A nanobody against yeast ribosomal protein uS19

The starting design is a 115-residue nanobody that sits against helices and loops of the small ribosomal subunit protein uS19 from Saccharomyces cerevisiae, mainly through CDR2 and CDR3. All structures are predicted, and all outcomes are computed from their interfaces rather than measured.

Target sequence: SQAVNAKKRVFKTHSYRGVDLEKLLEMSTEDFVKLAPARVRRRFARGMTSKPAGFMKKLRAAKLAAPENEKPAPVRTHMRNMIIVPEMIGSVVGIYNGKAFNQVEIRPEMLGHYLGEFSITYTPVRHGRAGATTSRFIPLK

Starting design: QLQLVESGGGLVQAGGSMRLSCAASRNHLIGTMGWHRQAPGKQRELVAKIFRQLTIYADSVKGRFTISRDNTKNTVYLQMNSLKVEDTAVYYCAAKSILSYSGYWGQGTQVTVSS

Modelled complex:
Amino acid sequence: SQAVNAKKRVFKTHSYRGVDLEKLLEMSTEDFVKLAPARVRRRFARGMTSKPAGFMKKLRAAKLAAPENEKPAPVRTHMRNMIIVPEMIGSVVGIYNGKAFNQVEIRPEMLGHYLGEFSITYTPVRHGRAGATTSRFIPLK
Amino acid sequence: QLQLVESGGGLVQAGGSMRLSCAASRNHLIGTMGWHRQAPGKQRELVAKIFRQLTIYADSVKGRFTISRDNTKNTVYLQMNSLKVEDTAVYYCAAKSILSYSGYWGQGTQVTVSS
Repeated sequence: SQAVNAKKRVFKTHSYRGVDLEKLLEMSTEDFVKLAPARVRRRFARGMTSKPAGFMKKLRAAKLAAPENEKPAPVRTHMRNMIIVPEMIGSVVGIYNGKAFNQVEIRPEMLGHYLGEFSITYTPVRHGRAGATTSRFIPLK
Repeated sequence: QLQLVESGGGLVQAGGSMRLSCAASRNHLIGTMGWHRQAPGKQRELVAKIFRQLTIYADSVKGRFTISRDNTKNTVYLQMNSLKVEDTAVYYCAAKSILSYSGYWGQGTQVTVSS
């Protein structure tokens, strides 16, 4: 019998606003923006800077350099407000959260979301670390 | 399962040209595609890779070989010009899944360059 699960995994059946993943993967950022909801279109209407273009170039290069059966090398970024576009699917991104870069594989379900949604902003917990040990008490009789 | 089918190999005289094709069966979630080759007694080596519009080539084939891809057919091509006897090898098509990163290989096609 066939490996049905392997076939399902490969095609995932994901779509974004009526366009299947196969088409999405071939789509330019400009065409994706035309397909996207108003919030995404407004974000891109404010124009793009050179930082997103440089980041995208690094993502492409990482995919090309990766050996067969290996993930692309992570590309780090501080751009938490970058919208995830189809070209980013399959990339590995280190997303800054104020303290560290959280490594995330970009998946189809993330399309149209901000990168920062997948790297929760670090908020230091004060000295609640008594939880580093829960039994620091030594009984005295 | 992703299956890769190479075609276009055969015998060619030195200085000649040949075009290899590789079609992916039914899998549409392919990221990178490329060609590798293995000459007798040697290890398999990368010849060329393509992802979207970005390409890389082995130094030994730069300027002579061109990789291209037709995403509508899930097909990658290798145009080989100015062939040398040293290009004689079995050429393998390779593809990597964009989501699972699994690598897939074709069965290979023989290219023989005669002097």

Numbering is sequential along each chain and follows no antibody scheme. CDR2 lies on the target helix bearing Arg60, Lys63 and Leu64. CDR3 follows the target loop from Pro67 to Pro72 and reaches Gly90 and Pro108, while CDR1 touches target Leu21.

Round 1 puts tryptophan in place of His28 in CDR1, and predicted affinity is essentially unchanged. Either ring only grazes target Glu22, so the added bulk appears to find little use. The starting design remains the running best.

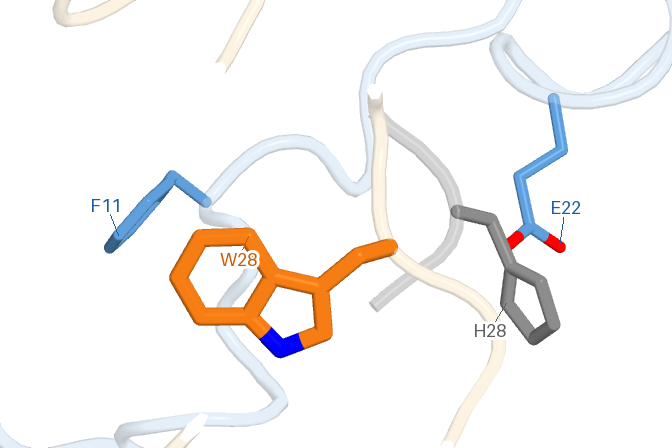
Tryptophan in place of His28 near target Phe11 and Glu22, with the old side chain gray, the new one orange and target residues blue. Throughout, dashed lines are the polar contacts of just the one model drawn; the text follows the consensus of the predictions, so the two can differ.

Round 2, with glutamate in place of Gln53 in CDR2, is superior by the score. Glutamine has no stable partner, whereas the similarly sized glutamate lies against target Arg60 and forms a salt bridge with it. This charge pairing probably outweighs the backbone hydrogen bonds lost by neighboring binder Arg52. The edit is kept.

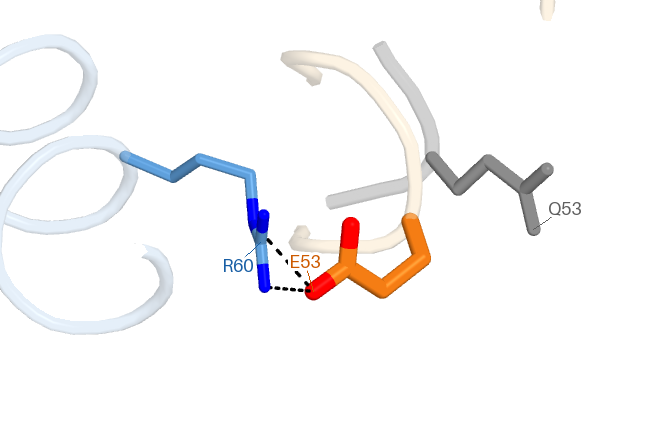
Glutamate in place of Gln53, with target Arg60.

Round 3 combines phenylalanine in place of Lys49, phenylalanine in place of Ile50 and tryptophan in place of Glu53, all in CDR2. Predicted affinity decreases sharply. The edits remove the salt bridge to target Arg60 and the lysine that bonds to the backbone of target Leu64 and Ala66. The model cannot place this binder reliably, so no single edit can be blamed, and all are dropped.

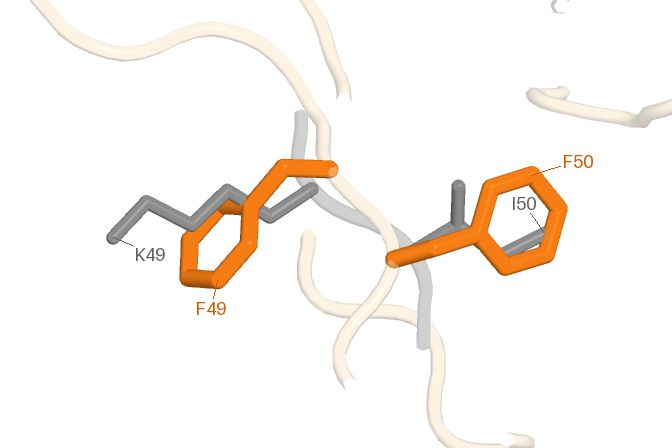
Phenylalanines in place of Lys49 and Ile50, with the old binder laid onto the new pose.

With threonine in place of Phe51 in CDR2, the round 4 design is less likely to bind, by the model. Phenylalanine spans target Arg60, Lys63 and Leu64, but threonine reaches only Leu64. It seems too short to cover the hydrocarbon stems of the two basic residues.

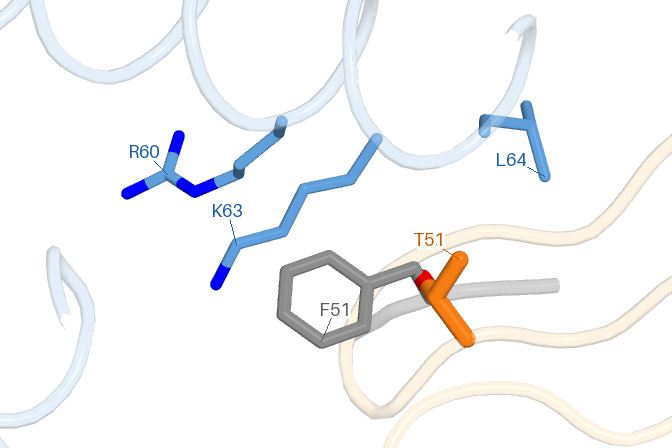
Threonine in place of Phe51, with target Arg60, Lys63 and Leu64.

Round 5 tries histidine in place of Asn27 in CDR1 and scores level with the running best. Both polar side chains touch target Glu22 and hydrogen-bond to it, which suggests that they do the same job. Asparagine stays.

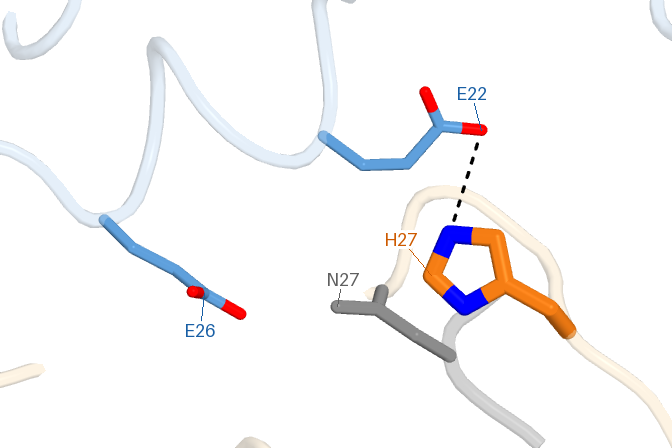
Histidine in place of Asn27, with target Glu22 and Glu26.

In round 6, phenylalanine in place of Lys96 in CDR3 decreases predicted affinity. The lysine donates hydrogen bonds to the backbone of target Pro67 and Glu70. The ring rests on target Glu68 and Asn69 but has no donor, and its packing apparently cannot make up for those bonds.

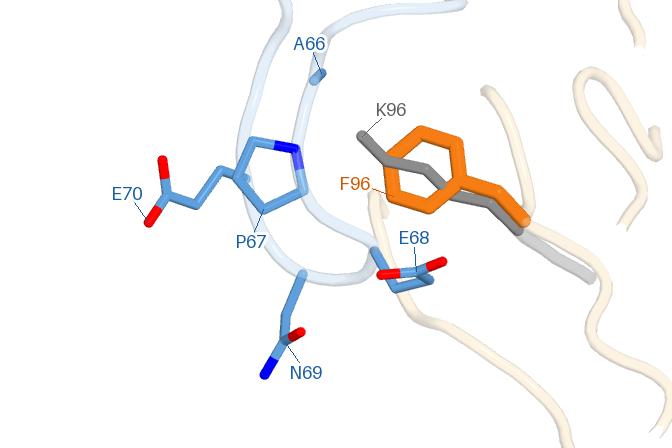
Phenylalanine in place of Lys96, beside the target loop from Ala66 to Glu70.

Round 7 puts methionine in place of Phe51, leaving the design about as likely to bind, by the model. Methionine gives up target Leu64 but still covers Arg60 and Lys63, so a long nonpolar chain seems able to stand in for the ring. It is not adopted.

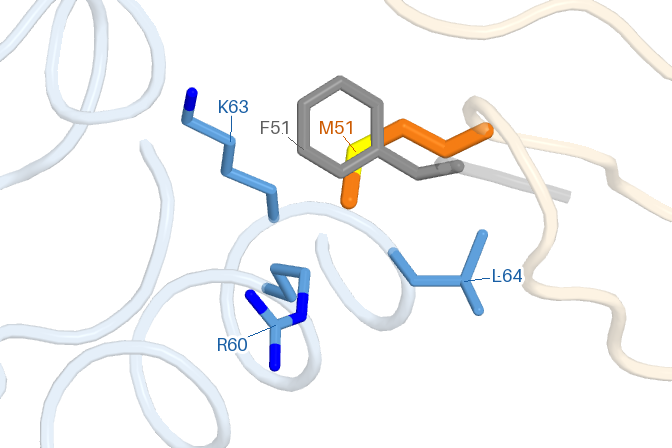
Methionine in place of Phe51, with target Arg60, Lys63 and Leu64.

Tryptophan in place of Phe51, in round 8, leaves predicted affinity about the same. The larger ring covers target Arg60, Lys63 and Leu64, as phenylalanine already does, and the running best stands.

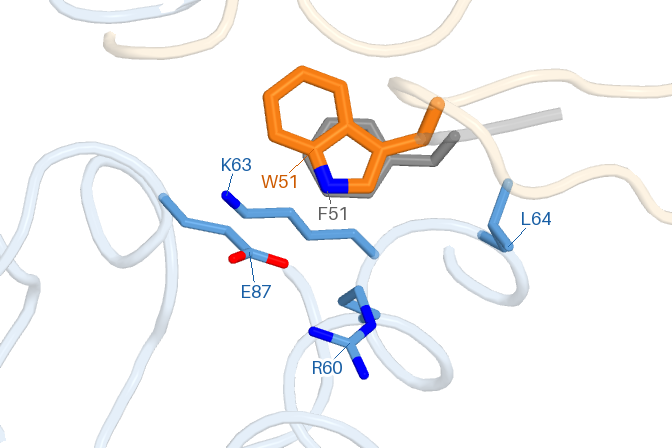
Tryptophan in place of Phe51, with target Arg60, Lys63, Leu64 and Glu87.

Round 9, with glutamine in place of Phe51, is inferior by the score. The polar amide retains target Lys63 and Leu64 but misses Arg60. Threonine also misses it, whereas methionine and tryptophan do not, which points to packing against Arg60 as the important contribution here.

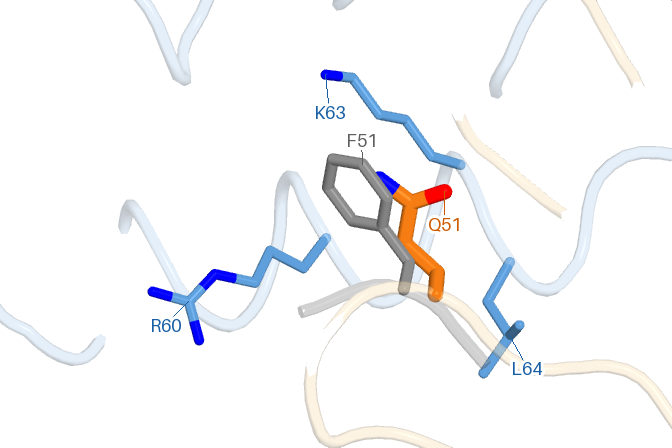
Glutamine in place of Phe51, with target Arg60, Lys63 and Leu64.

Round 10 introduces asparagine in place of Ile98 in CDR3, and the score hardly moves. A nonpolar contact with target Leu25 gives way to a hydrogen bond with target Lys63, apparently an even trade. Isoleucine is retained.

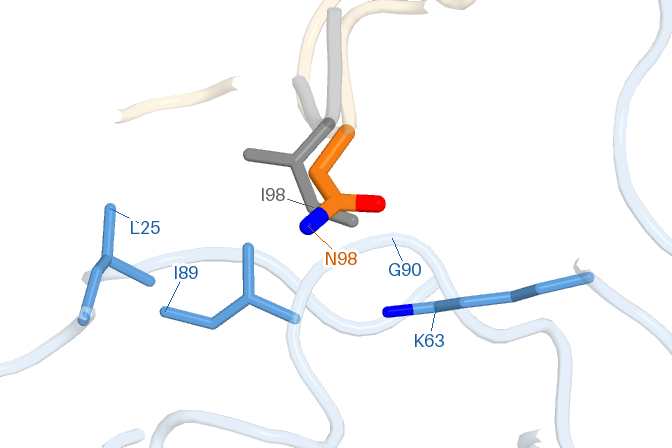
Asparagine in place of Ile98, with target Leu25, Lys63, Ile89 and Gly90.

In round 11, tyrosine in place of Phe51 increases predicted affinity. The ring preserves the packing against target Arg60, Lys63 and Leu64 and adds a hydrogen bond to Lys63. That bond, made possible by the hydroxyl, is the likely source of the gain, and tyrosine is carried forward.

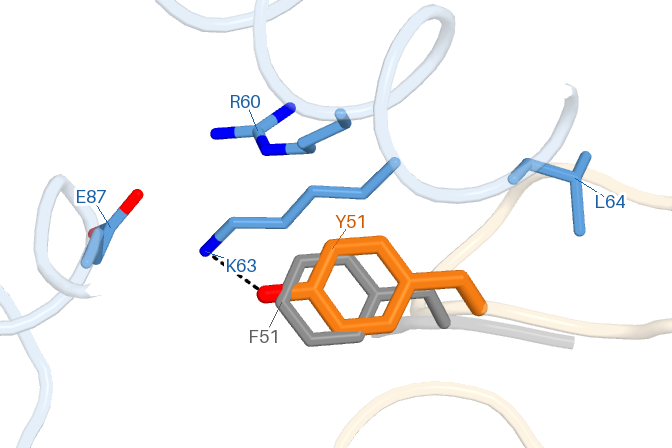
Tyrosine in place of Phe51, with target Arg60, Lys63, Leu64 and Glu87.

Round 12 brings tyrosine in place of Glu53 and isoleucine in place of Thr55 in CDR2, with arginine in place of Ser102 in CDR3. The design is less likely to bind, by the model. Binder Tyr53 hydrogen-bonds to target Arg60 but cannot form the salt bridge, while positions 55 and 102 still only brush target Leu64 and Asn69, respectively. The lost charge pair is a plausible cause, though this round does not isolate it.

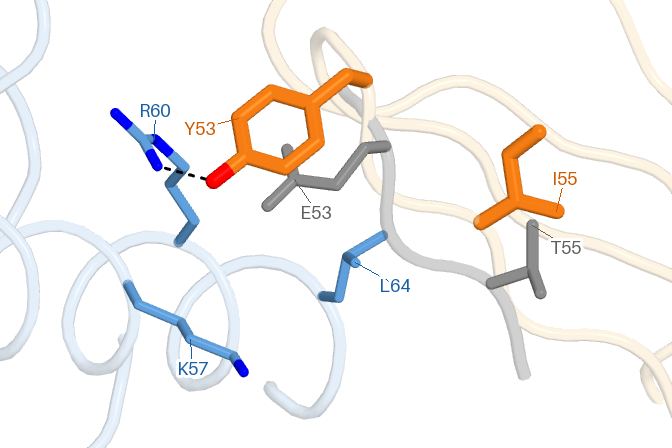
Tyrosine in place of Glu53 and isoleucine in place of Thr55, with target Lys57, Arg60 and Leu64.

Round 13, with glutamate in place of Ile56 in CDR2, is slightly superior by the score and becomes the running best. Isoleucine rests on target Leu64, which glutamate scarcely reaches, so the local contacts do not explain the gain. Shifts elsewhere may contribute, including a new hydrogen bond from binder Thr32 to the backbone of target Lys63.

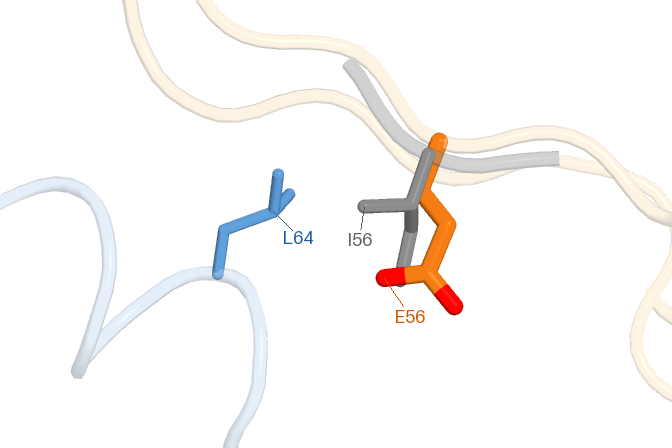
Glutamate in place of Ile56, with target Leu64.

Round 14 combines aspartate in place of His28 and alanine in place of Leu29 in CDR1 with threonine in place of Gly103 in CDR3. Predicted affinity increases. The aspartate only skims target Glu22, and the alanine keeps target Leu21 while giving up Glu22 and Leu25. The threonine retains glycine's backbone hydrogen bond to target Asn69, adds a bond to that residue's backbone and lies against Glu68. This closer fit to the loop may explain the gain, but the edits are tested only together, and all are kept.

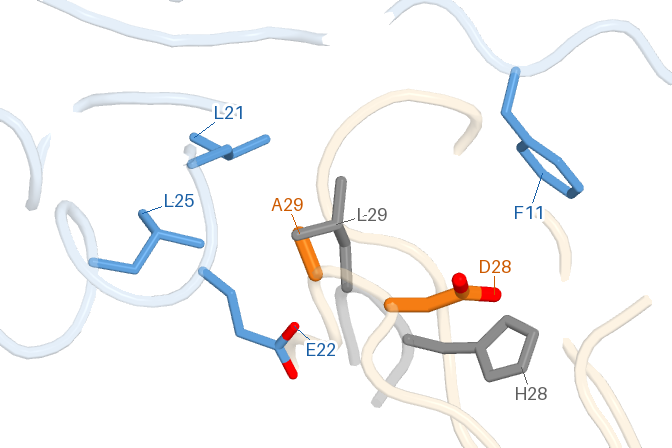
Alanine in place of Leu29 and aspartate in place of His28, with target Phe11, Leu21, Glu22 and Leu25.

Serine in place of Thr103, in round 15, is about equal by the score. Serine preserves the contacts with target Glu68 and Asn69 and adds a hydrogen bond to Glu68. Either small hydroxyl residue seems to suit this loop, and threonine stays.

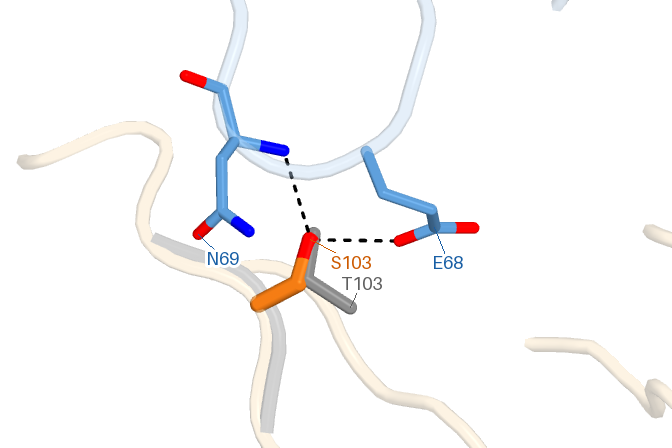
Serine in place of Thr103, with target Glu68 and Asn69.

Round 16 puts aspartate in place of Leu99 in CDR3, and predicted affinity holds steady. Leucine sits against target His14, Leu21 and Pro108. Aspartate keeps Leu21 and hydrogen-bonds to His14, perhaps offsetting the lost packing. The edit is not retained.

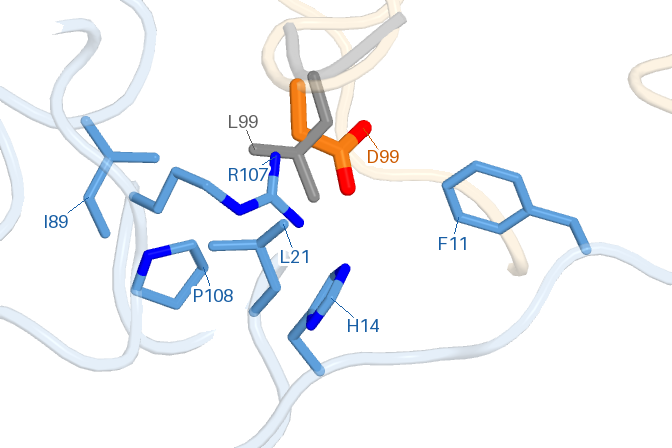
Aspartate in place of Leu99, with target residues including His14, Leu21 and Pro108.

With methionine in place of Lys49, the round 17 design is about as likely to bind as the running best, by the model. Methionine still lies against target Leu64 but loses the hydrogen bond to its backbone, suggesting that this bond is dispensable. Lysine stays.

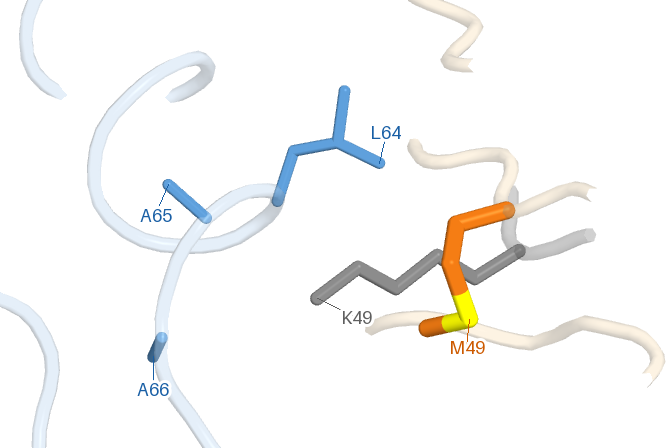
Methionine in place of Lys49, with target Leu64, Ala65 and Ala66.

The best design overall is that of round 14, which carries Asp28, Ala29, Tyr51, Glu53, Glu56 and Thr103. It is far superior to the start by the score, and its interface is predicted with confidence.

Final design: QLQLVESGGGLVQAGGSMRLSCAASRNDAIGTMGWHRQAPGKQRELVAKIYRELTEYADSVKGRFTISRDNTKNTVYLQMNSLKVEDTAVYYCAAKSILSYSTYWGQGTQVTVSS

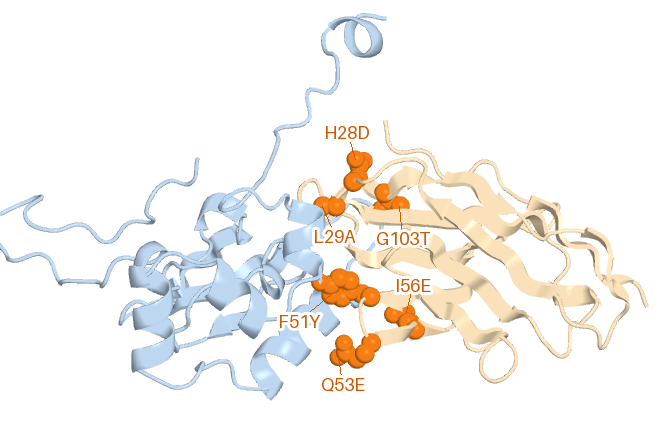
The final complex, with the target pale blue, the binder pale orange and the side chains that differ from the start as orange spheres.

Against the target helix, the predictions favor glutamate at binder position 53 to pair with target Arg60, and a large side chain at binder position 51 that covers target Arg60 and Lys63. Tyrosine, which adds a hydrogen bond, does best there. Along the target loop from Pro67 to Glu70, they favor lysine at binder position 96 as a donor to the backbone, and probably threonine or serine at 103. Binder Tyr101 and Trp105 supply aromatic packing nearby, though neither is tested.

Binder positions 27, 49, 98 and 99 tolerate the single edits tried, added bulk at 28 brings nothing, and glutamate is slightly preferred to isoleucine at 56. The predictions disfavor short or polar residues at 51 that miss target Arg60, phenylalanine at 96, and sets of bulky edits that also remove the charge at 53.